# Charge and packing at an antibody interface with a PqqD family protein

How can one antibody surface accommodate charged and oily side chains lying close together? This site on a PqqD family protein from Neptunomonas mixes lysine and aspartates with leucine, valine and phenylalanine. Covering a nonpolar group is generally favorable, whereas covering a charge costs hydration unless a polar partner compensates.

Target sequence: MKHYQTAIKLDDFLVAEFDYSVILHHVFSDKVLLVSSSVLSALQKLEQNVLYSVDQLTSLLNDSSDGQVDAVIKTMISEGLLK

Starting antibody Fv: VH: EVQLQESGPSLVKPSQTLSLTCSVTGDSITSRAGSWIRKFPGNKLEYMGYILYGGGTNYHPSLKSRISITRDTSKNQYYLQLNSVTTEDTATYYCARLGNLYWGQGTSVTVSS VL: DIVLTQSPATLSVTPGDSVSLSCRASQSVDDDLHWYQQKSHESPRLLIKYASTLISGIPSRFSGSGSGTDFTLSINSVETEDFGMYFCQQDYNNPRTFGGGTKLEIK

All structures and outcomes here come from a model, and none has been verified by measurement. Binder residues carry H: for the heavy chain or L: for the light, and unprefixed residues belong to the target. Numbering is sequential along each chain. Each variant is compared with the parent, the best design so far.

## The charged patch and its neighbors

The first variant is L:Lys49Phe/L:Arg96His. Framework residue L:Lys49 forms a salt bridge with Asp12 and lies against Phe28, while L:Arg96 in CDR-L3 pairs with Asp11 and hydrogen-bonds to Gln48. Computed binding goes down, and the model cannot place the antibody reliably. Both aspartates lose a positive partner, a plausible cause.

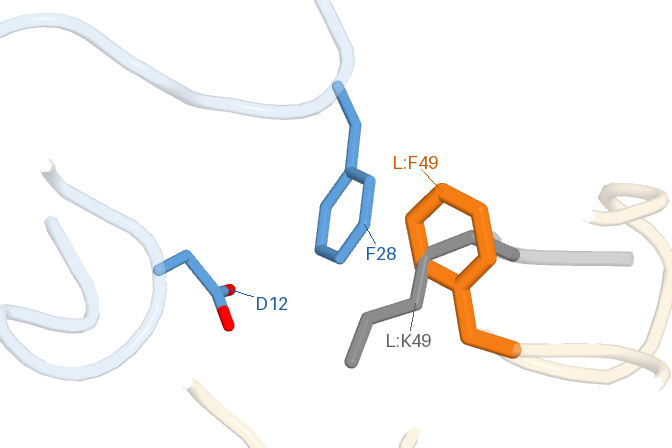
L:Lys49Phe beside Asp12 and Phe28, with the old side chain gray, the new one orange and target residues blue. Here and below, any dashes link polar atoms that lie close in one sampled model; the description keeps to bonds found in a majority of the models.

L:Lys49Trp/L:Asp91Trp alters the same lysine along with a CDR-L3 aspartate. L:Asp91 pairs with Lys9, sits near the like charge of Asp12, and bonds to Gln48 through its backbone. Again computed binding falls, with no dependable pose. Any relief of repulsion is probably outweighed by putting bulky rings in place of salt bridges.

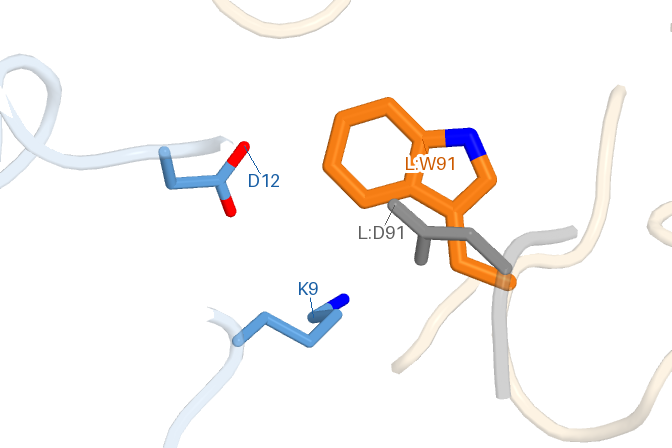
L:Asp91Trp laid onto the earlier design's pose, with Lys9 and Asp12.

In H:Arg32Ala/L:Arg96Leu, one arginine comes from CDR-H1, where it rests on Leu14, and the other is the partner of Asp11. The result is lower computed binding and an uncertain placement. Leucine cannot compensate a carboxylate, though the alanine may also contribute.

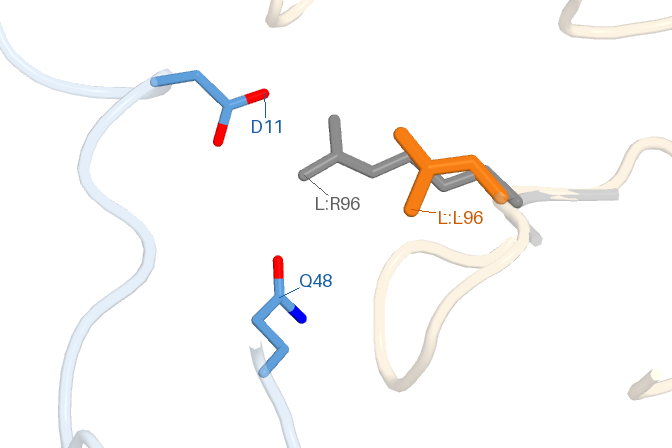
L:Arg96Leu superimposed on the earlier design's pose, with Asp11 and Gln48.

## Packing surfaces and backbone contacts

H:Leu52Ala/H:Leu98Trp shrinks a CDR-H2 leucine that touches Gln44 and enlarges a CDR-H3 leucine that touches Leu14 and Val27. Computed binding drops. No convincing complex emerges, so lost packing at one position and crowding at the other both remain possible.

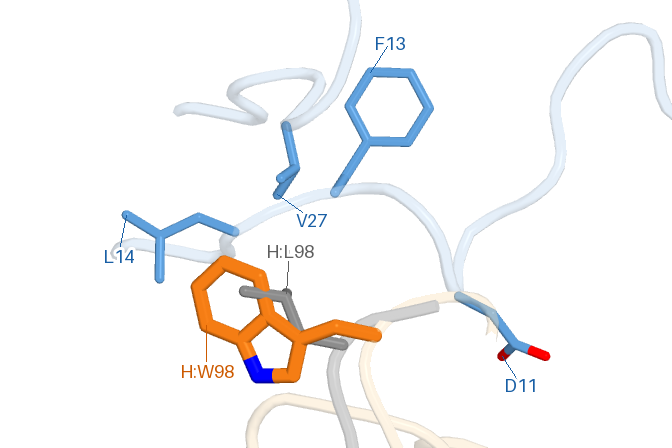
H:Leu98Trp among Asp11, Phe13, Leu14 and Val27.

Next comes L:Ile55Glu/L:Tyr92Val. L:Ile55 in CDR-L2 covers part of Phe28, and L:Tyr92 in CDR-L3 leans on Asn49 while its backbone bonds to Gln48 and Asn49. Computed binding goes down and the pose is unresolved. Glutamate is likely a poor neighbor for the phenyl ring, and branched valine could disturb the loop's backbone.

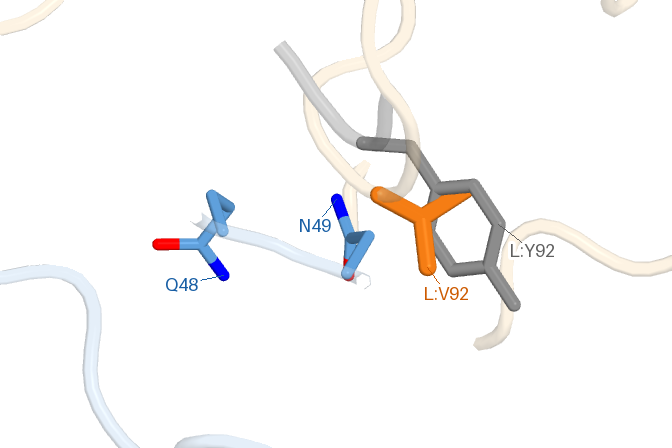
L:Tyr92Val near Gln48 and Asn49.

H:Arg32Tyr/L:Lys49Tyr puts tyrosines where arginine meets Leu14 and lysine meets Asp12 and Phe28. This lowers computed binding and leaves the docking in doubt. Every aromatic tried at L:49 belongs to a losing variant, suggesting that charge matters there, although each comes with a second replacement.

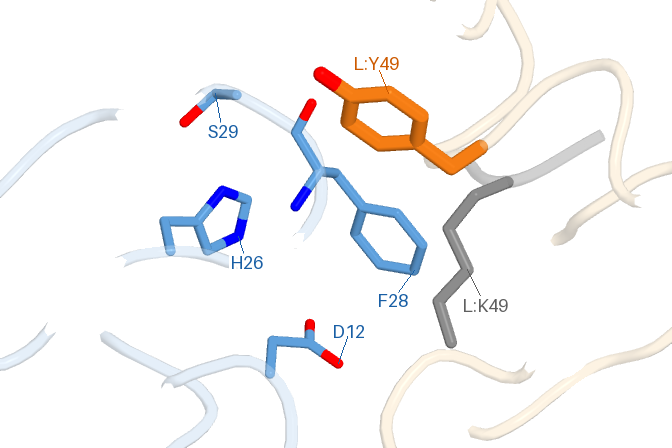
L:Lys49Tyr with Asp12, His26, Phe28 and Ser29.

With H:Tyr53Ile/H:Gly99Lys, the affected residues are a CDR-H2 tyrosine against Leu10, Val15 and Gln44, and a CDR-H3 glycine hydrogen-bonded to Asp11, backbone to backbone. Computed binding declines, and no trustworthy arrangement is found. Lysine might seem suited to an acidic neighborhood, but so close a backbone approach may leave no room for it.

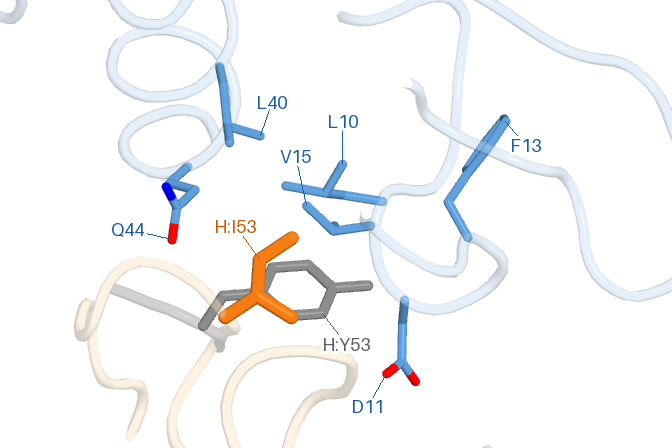
H:Tyr53Ile with Leu10, Asp11, Phe13, Val15, Leu40 and Gln44.

H:Gly99Phe/L:Tyr92His changes that glycine again, together with the tyrosine beside Gln48 and Asn49. Down goes computed binding, once more without a settled pose. Losses with both lysine and phenylalanine at H:99 fit a shortage of space, without proving it.

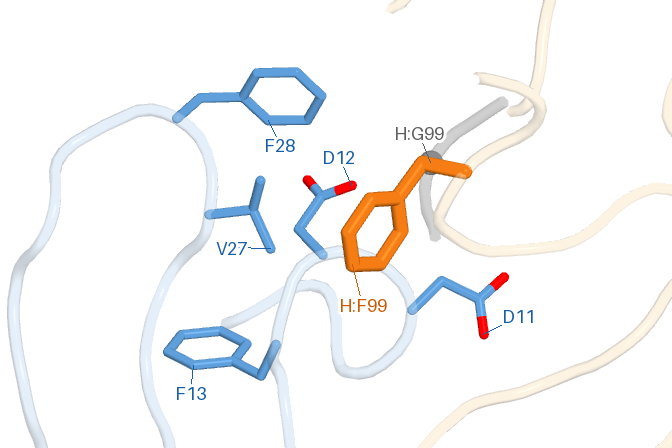
H:Gly99Phe surrounded by Asp11, Asp12, Phe13, Val27 and Phe28.

## The heavy-chain loops and the target strand

H:Ser31Arg/H:Gly56Asn replaces a CDR-H1 serine whose backbone bonds to that of Val15, and a CDR-H2 glycine with no steady contact. Computed binding goes up, and this variant becomes the parent. H:Arg31 now lies against Glu17, H:Asn56 grazes Gln44 and Lys45, and H:Leu98 loses touch with Val27. The longer side chains may help by reaching more target surface, but their shares cannot be separated.

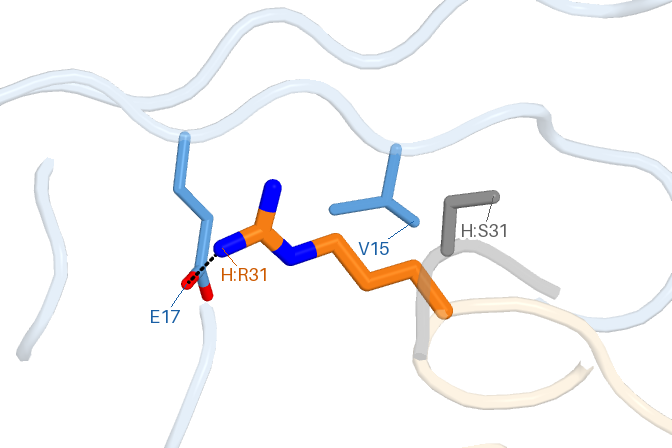
H:Ser31Arg next to Val15 and Glu17.

On this parent, H:Leu98Arg/L:Asn94Tyr changes the leucine resting on Leu14 and a CDR-L3 asparagine that only brushes Gln48. Computed binding falls steeply, and the model finds no secure position for the antibody. Forcing a long, positive side chain against nonpolar surface is one likely cost.

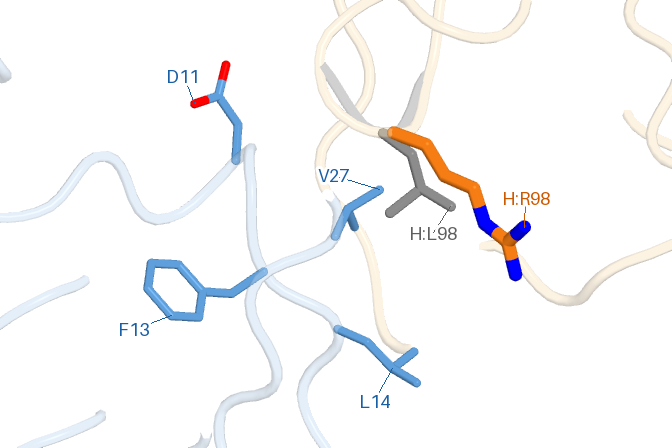
H:Leu98Arg with Asp11, Phe13, Leu14 and Val27.

H:Arg32Ser/L:Asn94Tyr combines the same replacement near Gln48 with a change to the arginine on Leu14. Computed binding rises sharply, and both replacements are carried forward. H:Ser32 only skims Phe13 and Leu14, and L:Tyr94 makes no lasting contact. Their neighbors gain, however: H:Arg31 settles on Leu14 and hydrogen-bonds to the Val15 backbone, while H:Leu98 reaches Phe13.

A smaller residue at H:32 may let those neighbors fit better. The earlier alanine there accompanied the removal of L:Arg96, which could have masked a benefit. Neither present replacement is tested alone, but L:Tyr94 is evidently tolerated, which points to H:Arg98 in the preceding loss.

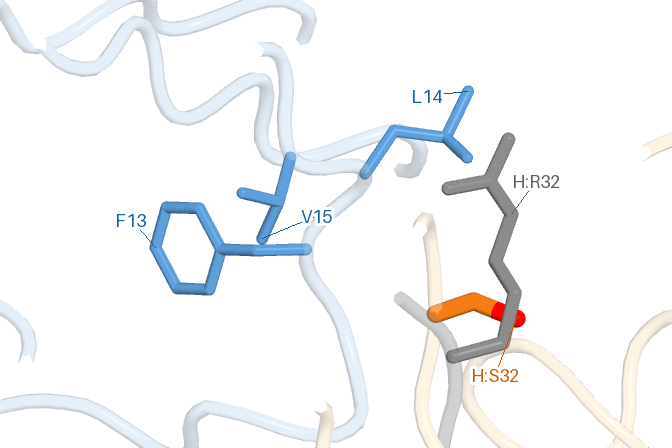
H:Arg32Ser alongside Phe13, Leu14 and Val15.

## The center of the interface and its flanks

H:Leu98Ser/L:Arg96Glu alters the leucine, which in this parent contacts Phe13, Leu14 and Val27, and the arginine paired with Asp11. Computed binding goes down. The serine makes only glancing contacts, and the glutamate sets a like charge beside Asp11. H:Arg31 also leaves Leu14, and L:Tyr50 stops packing on Lys9 and Phe28. Turning attraction into repulsion is the simplest explanation, perhaps compounded by looser packing.

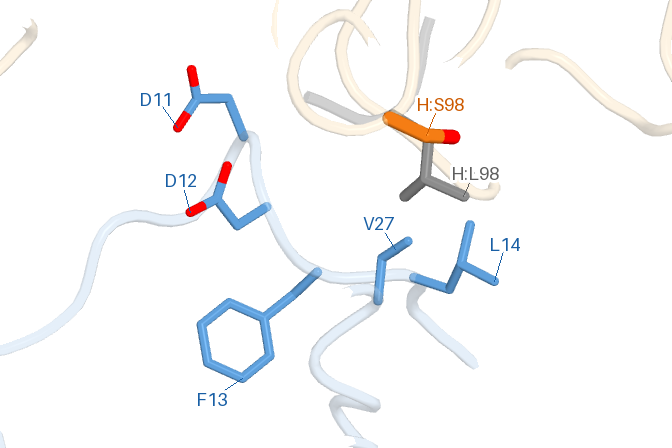
H:Leu98Ser with Asp11, Asp12, Phe13, Leu14 and Val27.

In H:Arg31Val/H:Gly54Ser, the outgoing arginine lies on Leu14 and bonds to Val15 through both backbone and side chain. The CDR-H2 glycine bonds to Gln44 through its backbone. The pair reduces computed binding. Valine keeps the Leu14 contact and the backbone bond, but its side chain cannot donate a hydrogen bond. H:Ser54 bonds to Gln44, yet H:Tyr53 and H:Asn56 stop packing there, and L:Tyr50 slips off Lys9. Either the missing donor or a disturbed CDR-H2 could be responsible.

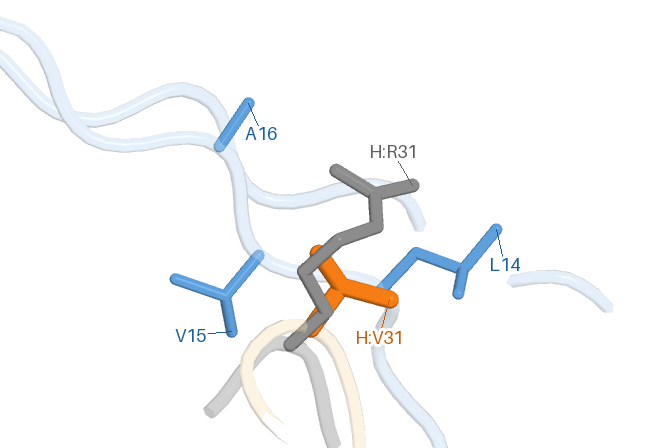
H:Arg31Val beside Leu14, Val15 and Ala16.

H:Leu98Asp/L:Arg96Lys returns to the leucine on Phe13, Leu14 and Val27 and the arginine facing Asp11. Computed binding is essentially unchanged, so the parent stays. Lysine preserves the salt bridge, while aspartate packs only on Val27. Other contacts are traded: H:Tyr50 gains Asp11, H:Tyr53 gains Phe13 and L:Tyr50 bonds to His26, as H:Arg31 loses Leu14, H:Leu101 loses Phe28 and L:Tyr50 loses Lys9. Leucine is thus not indispensable at H:98, and the contrast with the serine/glutamate variant suggests that positive charge at L:96 matters more.

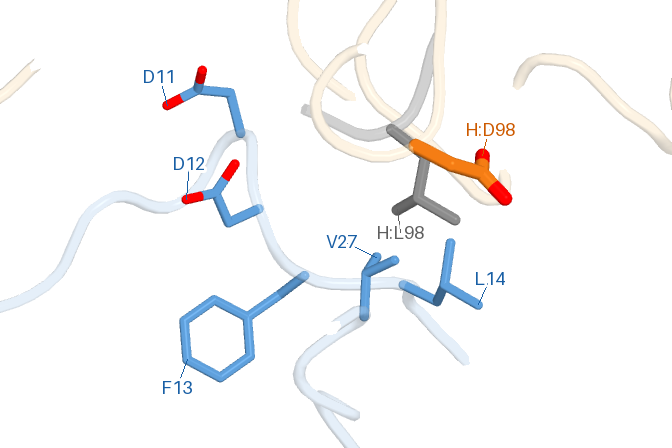
H:Leu98Asp amid Asp11, Asp12, Phe13, Leu14 and Val27.

H:Asn56Asp/H:Leu101Phe modifies the asparagine against Gln44 and a CDR-H3 leucine against Phe28. Here computed binding drops. The aspartate retains Gln44, the phenylalanine touches Val27 as well as Phe28, and new contacts form elsewhere with Asp11 and Phe28. However, the salt bridges from L:Asp32 to Lys9 and from L:Lys49 to Asp12 disappear, and H:Leu98 loses Phe13. The larger ring may shift the interface at the expense of its charge pairs.

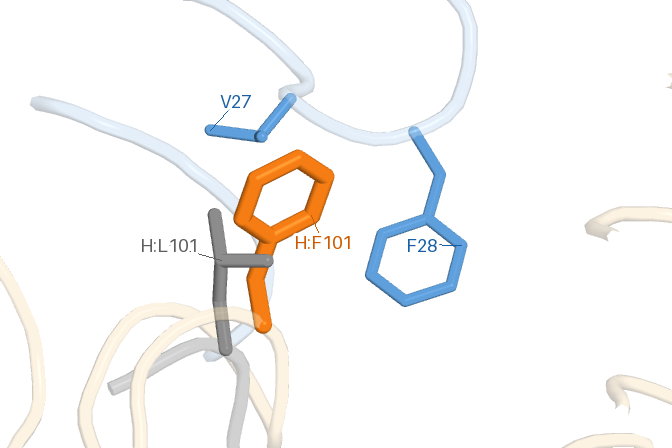
H:Leu101Phe by Val27 and Phe28.

H:Tyr53Ser/L:Tyr50His replaces two well-connected tyrosines. H:Tyr53 bonds to the backbones of Leu10 and Phe13 and packs against Leu10, Val15, Leu40 and Gln44. L:Tyr50, in CDR-L2, bonds to Asp12 and touches Lys9, His26 and Phe28. Computed binding holds about level, and the parent is retained. Serine hydrogen-bonds to Gln44, while histidine scarcely reaches Asp12, His26 and Phe28. The contacts do not explain why so much can be lost at so little cost.

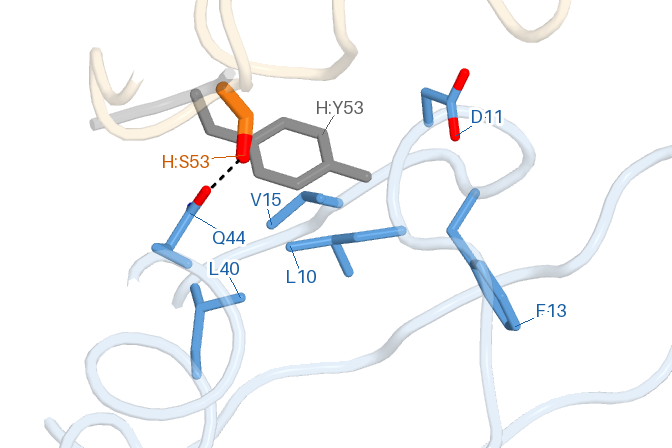
H:Tyr53Ser with Leu10, Asp11, Phe13, Val15, Leu40 and Gln44.

## What the target asks of a binder

The best design overall carries H:Ser31Arg/H:Arg32Ser/H:Gly56Asn/L:Asn94Tyr. Its computed binding is far above that of the start, and its interface is modelled with confidence.

Final sequence: VH: EVQLQESGPSLVKPSQTLSLTCSVTGDSITRSAGSWIRKFPGNKLEYMGYILYGGNTNYHPSLKSRISITRDTSKNQYYLQLNSVTTEDTATYYCARLGNLYWGQGTSVTVSS VL: DIVLTQSPATLSVTPGDSVSLSCRASQSVDDDLHWYQQKSHESPRLLIKYASTLISGIPSRFSGSGSGTDFTLSINSVETEDFGMYFCQQDYNYPRTFGGGTKLEIK

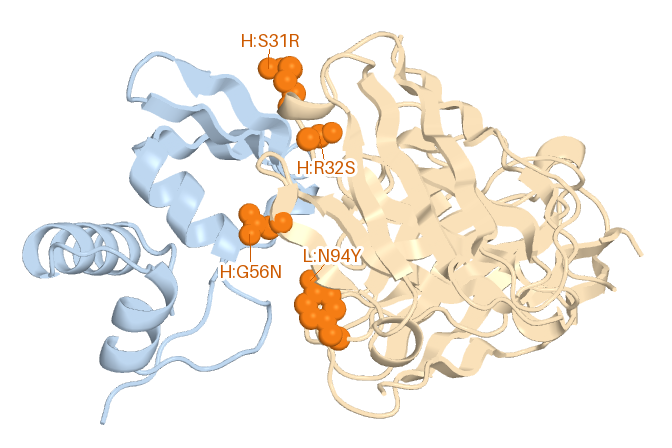
The whole final complex, with the target pale blue, the binder pale orange and side chains that differ from the start as orange spheres.

The predictions favor complementary charges across the Lys9, Asp11 and Asp12 patch: aspartates at L:32 and L:91, lysine at L:49, and arginine or lysine at L:96. Along Leu14 and Val15, they favor arginine at H:31 beside a small serine at H:32, in a design that also has H:Asn56 and L:Tyr94. The glycines at H:54 and H:99 are best kept for their close backbone hydrogen bonds.

Moderately sized nonpolar residues suit the oily surface, with H:Leu98 on Phe13, Leu14 and Val27, and H:Leu101, L:Leu46 and L:Ile55 around Phe28. The tyrosines at H:53 and L:50 make broad contacts but, like H:Leu98, can be exchanged in some combinations.

Because every variant pairs two replacements, these preferences remain inferences. The predictions argue against aromatics in place of salt-bridge partners, a neutral or negative residue at L:96, and added bulk at H:98, H:99 or H:101.